# Side chains and backbone at a minibinder interface with a thioesterase

The target was a thioesterase.

Target sequence: MKTFEYSPEVRWSDQDMLGHVNNARLITLIEEGRIRWMHEIKAGHITGGGLLVAHQSIDYLVPVMYGPTLTMSVSVTKLGNSSFTINTRGDQDGRQVFDHSVVLVHIDRDSAKPTPLTPQLRAVFEEYLPEAD

Starting minibinder: SNDPNDGVIDFAKLIEVAYKALDDLLADFYAGKAPANGGSADTPLKHNNLDYVVRIAVKDLPDGKVLLTVIIFFADGSPKDPLIRLRLIIPKDN

Structure prediction before any mutation:
């Protein structure tokens, strides 16, 4: 099983009044990491309108700080016929700071209806799935 | 209406609303204005002719922590199947 690691640049201006990285800004950083991952795996062509978000959740476990490196680890946790679930784990100073999940549905742009993942895309996503026993 | 966005889920709008609600809940919690432990509050949201509920909730956790939750779900759906769920763990004492 592969994961994609990405350490975004966290800016001082990303902080809120409490000295923590703003929670909404973290979602933006996670999305940027996911888009970078999709380009790395040659799937960037679907980021611009071939995907519909069906669900998004995040657990903010520990406040994210400016200064320490924030490392994001991207993986696929579920792979359906037209849908897939991407998890992004955030770590700072050797501990998990957030856990993010998004369910994406591959759609036909003209009809906006779910359409099966292409064989090429499915094969790449399978590399990022947990190995089955 | 012939609005092409009519009936279309605008997830960017939903997440914007959810973060505003979370920011407000956080500020209200430390100001003593948030729901009590185990309490929640619902606010209707309409966008693109779709009806949603925004629910905020507060729950005590062990070790002097509190869980603040915001979910958005379809008004004719279930809070157990939300489109968005944000959970923030904070200390009771800032």
């Amino acid at each position: 099983m592969k994961t994609f690691e990405y350490s975004p640049e966290v800016r001082w201006s990303d902080q809120d009044m409490l000295g923590h990285v703003n929670n909404a800004r973290l979602i933006t950083l996670i999305e940027e990491g996911r888009i970078r991952w999709m380009h790395e795996i040659k799937a960037g062509h679907i980021t611009g309108g071939g995907l519909l978000v069906a669900h998004q959740s995040i657990d903010y476990l520990v406040p994210v700080m400016y200064g320490p490196t924030l490392t994001m680890s991207v993986s696929v946790t579920k792979l359906g016929n037209s849908s897939f679930t991407i998890n992004t784990r955030g770590d700072q100073d050797g501990r998990q700071v957030f856990d993010h999940s998004v369910v994406l549905v591959h759609i036909d742009r003209d009809s906006a209806k779910p359409t099966p993942l292409t064989p090429q895309l499915r094969a790449v996503f399978e590399e990022y799935l947990p190995e089955a026993d | 209406s012939n609005d092409p966005n009519d009936g279309v889920i605008d997830f960017a709008k939903l997440i914007e609303v959810a973060y505003k609600a979370l920011d407000d809940l956080l500020a209200d919690f430390y100001a003593g204005k948030a729901p009590a432990n185990g309490g929640s509050a619902d606010t209707p949201l309409k966008h693109n002719n779709l009806d949603y509920v925004v629910r905020i909730a507060v729950k005590d956790l062990p070790d002097g922590k509190v869980l603040l939750t915001v979910i958005i779900f379809f008004a004719d759906g279930s809070p157990k199947d939300p489109l968005i769920r944000l959970r923030l763990i904070i200390p009771k004492d800032n």

Nothing was tested in an assay; every structure and every effect on binding was a model's prediction.

## Strand 4 and the neighbouring helix

The first step changed the binder's strand 4 with L83->P. The predicted hold on the target was looser. Binder L83 had made a backbone-to-backbone hydrogen bond with target Q56, and proline kept it, but binder F11 lost its packing against Q56. Proline restricts the backbone and lacks an amide hydrogen, so it may have distorted the strand enough to disturb a nearby contact. The starting design remained the incumbent, the best so far and the base for the next swap.

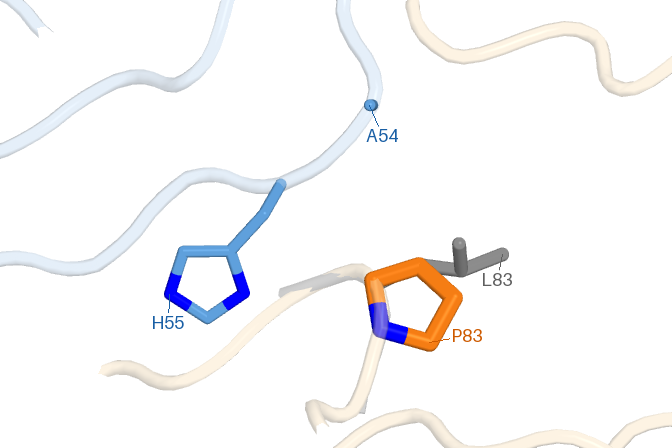
Binder swap L83->P near target A54 and H55, with the old side chain in gray, the new one in orange and the target's residues in blue. These views use one predicted model apiece and draw its polar contacts as dashes; a bond that most other predictions lack is treated as absent in the text.

Predicted affinity after F11->Y, in the binder's helix 1, was greatly reduced. Phenylalanine had rested against target V53, H55 and Q56, whereas tyrosine reached only V53. The two differ by a single hydroxyl, which perhaps found neither room nor a hydrogen-bond partner at the tip of a rigid ring. The incumbent kept F11.

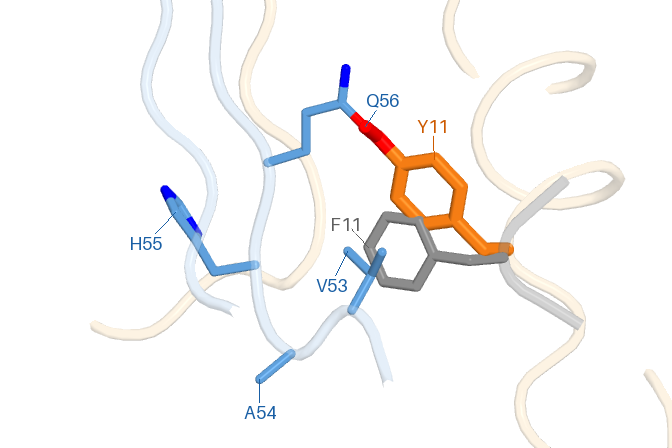
Binder swap F11->Y beside target V53, A54, H55 and Q56.

With R87->W in strand 4, the binder's affinity was expected to fall steeply. Arginine had done two jobs: its backbone hydrogen-bonded to the backbone of target I58 and Y60, while its side chain lay against target D59 and formed a salt bridge with it. The tryptophan variant could not be placed on the target with confidence. A bulky, neutral ring cannot replace a charge pair, which offered a likely reason, and the swap was dropped.

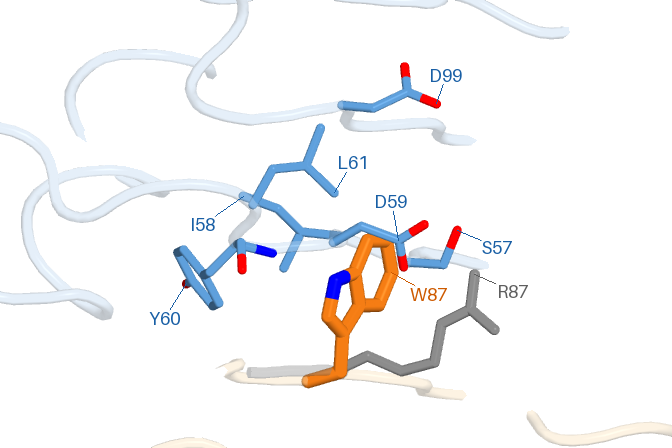
Binder swap R87->W, laid onto the incumbent's pose, with target S57, I58, D59, Y60, L61 and D99.

The next change was R87->L, and the modelled hold became far looser. Again no reliable bound arrangement emerged. Leucine is much smaller than tryptophan, so bulk alone was a poor explanation for the pair of results. What both lacked was a positive charge to set against target D59. The incumbent retained its arginine.

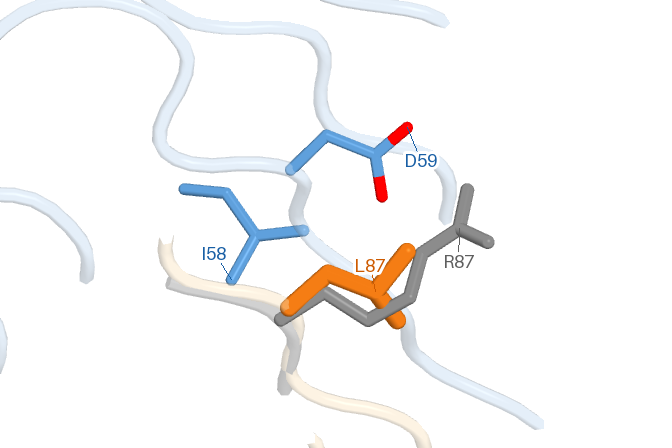
Binder swap R87->L with target I58 and D59.

## Helix 1 opposite target Y60

Computed affinity after L22->D in helix 1 was sharply reduced. Binder L22 had packed against target Y60, and with aspartate the binding geometry became uncertain. A carboxylate is costly to strip of water and makes a poor substitute for a hydrocarbon surface beside an aromatic ring, which probably accounted for the loss. The swap was set aside.

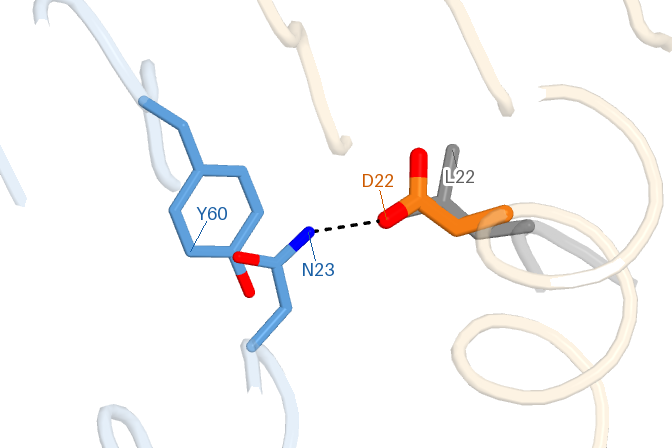
Binder swap L22->D near target N23 and Y60.

When the binder carried L22->T, its predicted affinity fell. Threonine made no lasting contact with the target, so the packing against target Y60 was gone from this position, and binder F11 also lost touch with target Q56. Being neutral, threonine may have avoided the penalty paid by aspartate while still being too short to do leucine's job. L22 stayed in the incumbent.

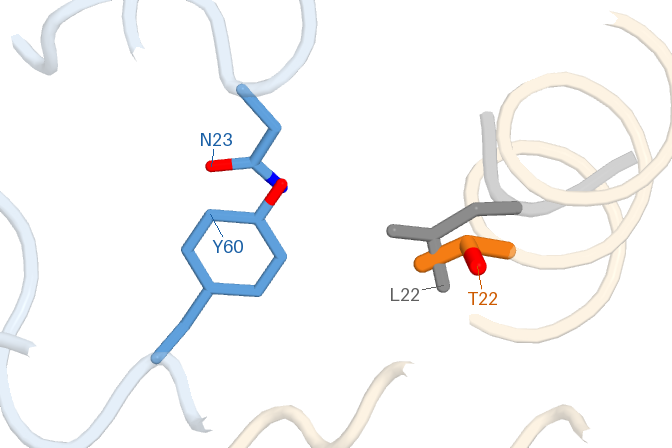
Binder swap L22->T near target N23 and Y60.

## The paired strand and the loop before it

Two strand 4 swaps came together, I84->L and R87->I. The predicted hold on the target was far looser. Binder I84 had only grazed target Q56, whereas R87 had supplied the salt bridge to target D59, and the double variant had no dependable placement. The earlier swaps at position 87 made loss of arginine a plausible cause, but this step could not separate the two effects. Neither swap was kept.

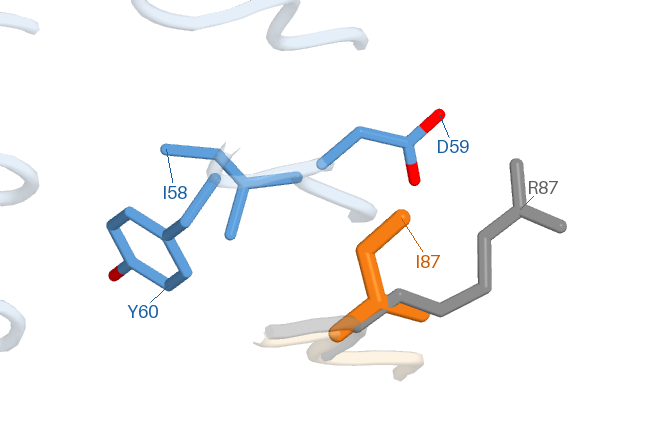
Binder swap R87->I, laid onto the incumbent's pose, with target I58, D59 and Y60.

Modelled affinity after P82->S, in the loop leading into strand 4, was essentially unchanged. Proline and serine both hydrogen-bonded to target H55 through their backbone. A main-chain contact can survive a change of side chain, which probably explained the tolerance. With no clear gain, the incumbent kept P82.

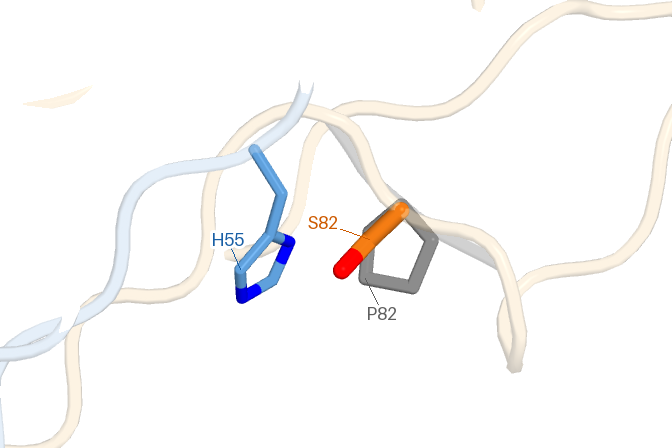
Binder swap P82->S beside target H55.

With L86->E in strand 4, the binder's affinity was predicted to fall. Leucine had made only glancing contact with target I58, and glutamate actually packed against it. Elsewhere, however, binder F11 lost target Q56, and binder Y19 lost both its hydrogen bond and its packing with target Y60. A charge beside a nonpolar residue may have unsettled the way helix 1 sat, so that one local gain came with losses farther away. The swap was not carried forward.

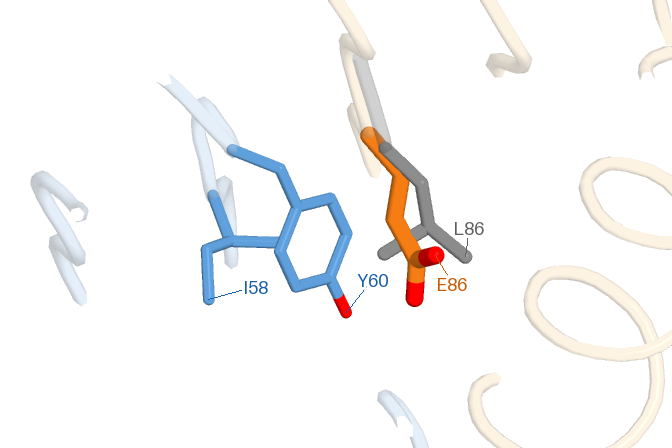
Binder swap L86->E with target I58 and Y60.

## Across the helix and the strand

The next step combined F11->I and L22->K in helix 1, and the computed hold was far looser. Binder F11 had covered target V53, H55 and Q56, and L22 had met target Y60; with both replaced, no trustworthy complex was obtained. Isoleucine branches close to the backbone and may have fitted poorly, while lysine brought charge to a nonpolar contact. Either or both could have been responsible, and the incumbent stood.

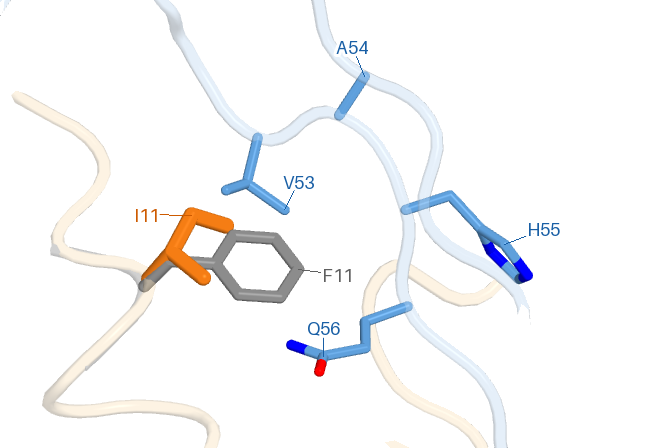
Binder swap F11->I, laid onto the incumbent's pose, with target V53, A54, H55 and Q56.

Predicted affinity after F11->M in helix 1 and L88->K in strand 4 was improved. Binder M11 touched only target V53, giving up phenylalanine's contacts with H55 and Q56. Binder K88 preserved leucine's packing against target Y60 and added a hydrogen bond to target N23. Lysine can serve both purposes because its amino group sits at the end of a hydrocarbon stem.

That bond was an attractive explanation, but neither swap was tried alone. Binder Y11 had also touched only V53, so the contacts at position 11 did not by themselves explain the different outcomes. M11 and K88 both entered the new incumbent.

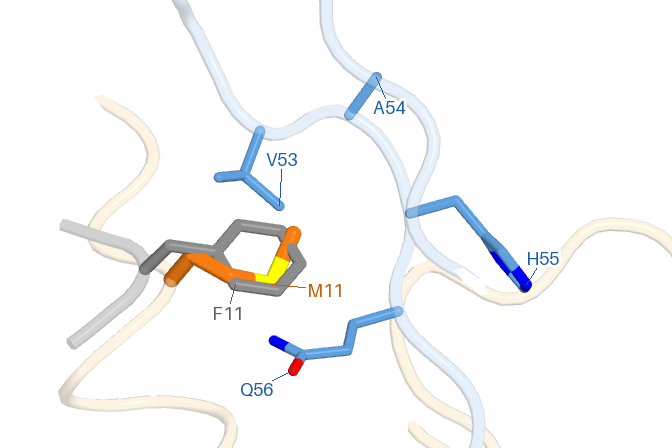
Binder swap F11->M beside target V53, A54, H55 and Q56.

## The arginines of strand 4

Once the binder carried R85->L, its computed affinity fell. Leucine kept the main-chain hydrogen bonds to target Q56 and I58 and packed against target S57, which arginine did not do in this incumbent. The contacts therefore did not explain the loss. Possibly a long, charged side chain suited these polar surroundings better. R85 was retained.

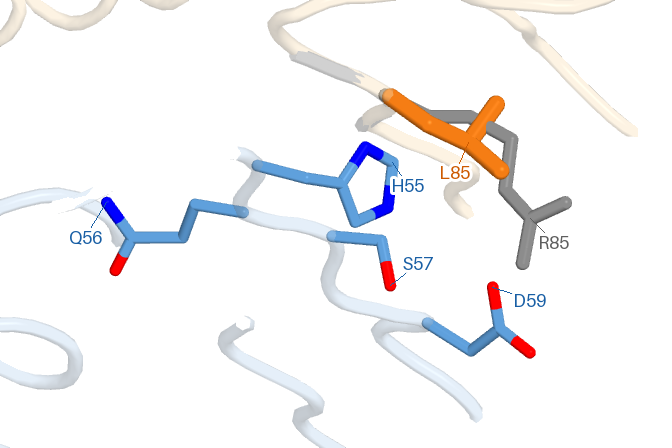
Binder swap R85->L with target H55, Q56, S57 and D59.

The following change was R87->A, and the predicted hold was far looser. Arginine had still been paired with target D59, and the alanine variant could not be positioned reliably. Large, medium and small neutral side chains had now all fared badly here. Each could in principle have made the same backbone bonds, so the common loss pointed to the arginine side chain and its salt bridge. The incumbent was unchanged.

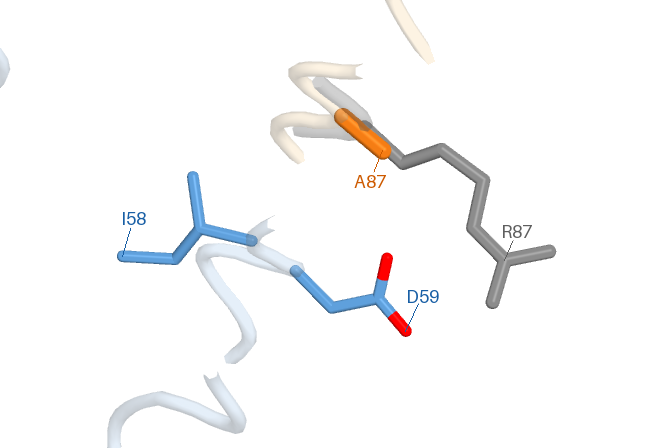
Binder swap R87->A with target I58 and D59.

## Helix 1 against the target's helix

Modelled affinity after I15->M in helix 1 was improved. Isoleucine had scarcely reached target Q56, whereas methionine packed against both Q56 and I27 of the target. Its longer, unbranched chain appeared to span the space between the target's strand and helix. Binder Y19 lost its packing against target N23, apparently a smaller cost, and M15 joined the incumbent.

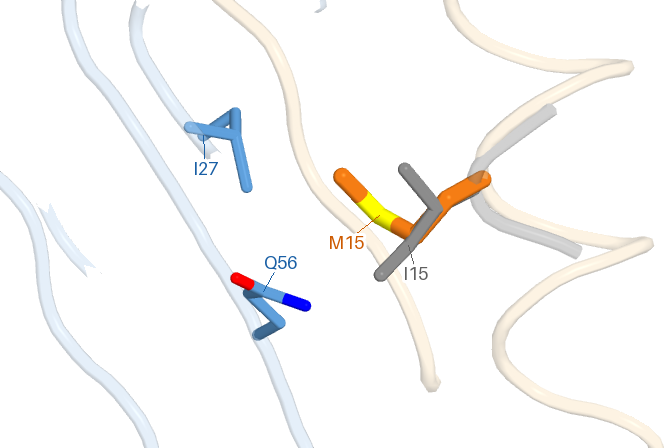
Binder swap I15->M with target I27 and Q56.

With Y19->L, one turn along the same helix, the binder's affinity was expected to rise. In the incumbent, tyrosine touched only target A24 and I27 and no longer had its original hydrogen bond to target Y60. Leucine kept both contacts and added target N23, while binder M11 gained packing against target H55. The smaller side chain, which favors helices, may have let helix 1 settle more snugly. L19 was carried forward.

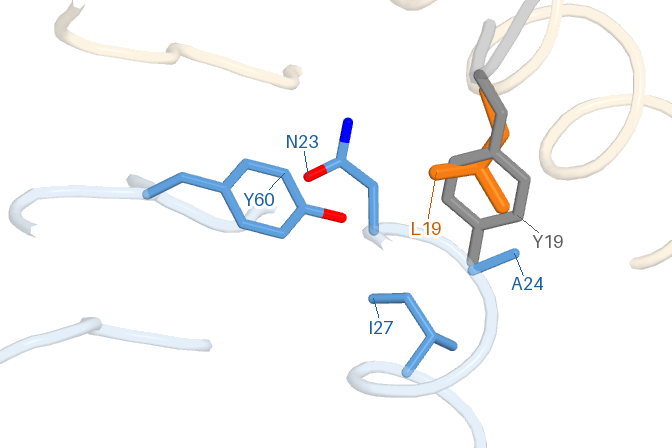
Binder swap Y19->L with target N23, A24, I27 and Y60.

## The loop and strand beside target H55 and Q56

Another step changed the binder's loop with P82->T. The predicted hold was neither clearly tighter nor looser. Threonine preserved the backbone hydrogen bond to target H55 and added another bond to the same residue. Hydrogen bonds near solvent compete with water, which may have left the extra one worth little. The incumbent kept proline.

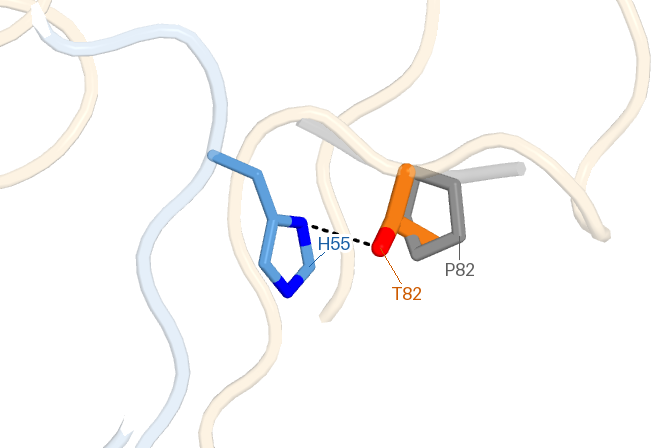
Binder swap P82->T beside target H55.

Computed affinity after I84->H in strand 4 was reduced. Both side chains merely brushed target Q56, and the differences lay elsewhere. Binder R85 gained packing against target S57, and binder L86 against target I58, while binder M11 lost target H55. These shifts gave no clear explanation, although a polar ring might have disturbed how the binder's strand supported its helix. The swap was rejected.

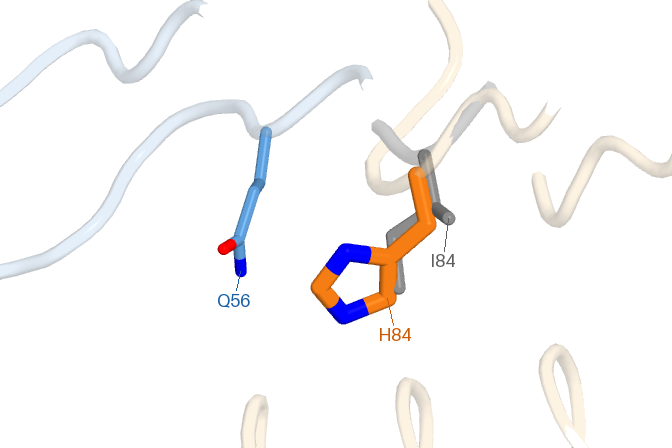
Binder swap I84->H beside target Q56.

## The interface as a whole

The best design overall carried F11->M, I15->M, Y19->L and L88->K. It was predicted to bind far better than the starting design, and its interface was modelled with confidence.

Final minibinder: SNDPNDGVIDMAKLMEVALKALDDLLADFYAGKAPANGGSADTPLKHNNLDYVVRIAVKDLPDGKVLLTVIIFFADGSPKDPLIRLRKIIPKDN

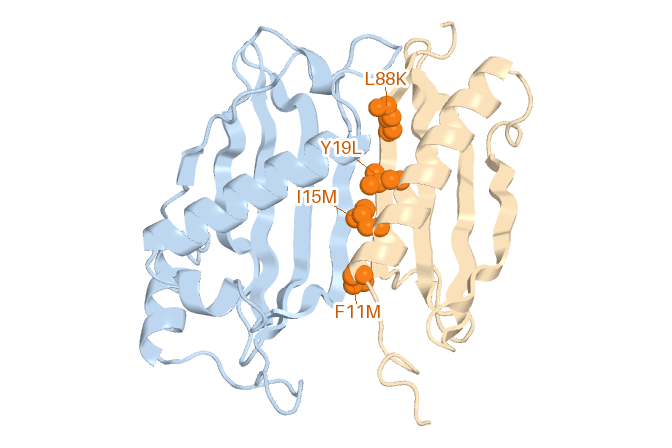
The whole final complex, with the target in pale blue, the binder in pale orange and the side chains that differ from the start as orange spheres.

The predictions favored a binder that paired a strand with the target's own. Binder L83, R85, R87 and I89 made a ladder of backbone hydrogen bonds to target Q56, I58 and Y60, and I89 also leaned on target L61. The clearest side-chain preference on this strand was for arginine at binder position 87, opposite target D59. Arginine was also preferred to leucine at 85. Lysine at 88 reached both target Y60 and N23, though its benefit was seen only together with M11.

On helix 1, the predictions favored flexible or medium-sized nonpolar side chains: M11 against target V53 and H55, M15 against target Q56, L19 against target N23, A24 and I27, and L22 against target Y60. Binder D23 added a hydrogen bond to target N23. In the loop, binder position 82 accepted proline, serine or threonine about equally.

The binder changes that the predictions disfavored were neutral replacements for R87, short polar or acidic residues at 22, tyrosine at 11, proline at 83, histidine at 84 and glutamate at 86. An added contact was not enough on its own: the favored designs kept the strand pairing and the salt bridge while fitting a nonpolar helix face against the target.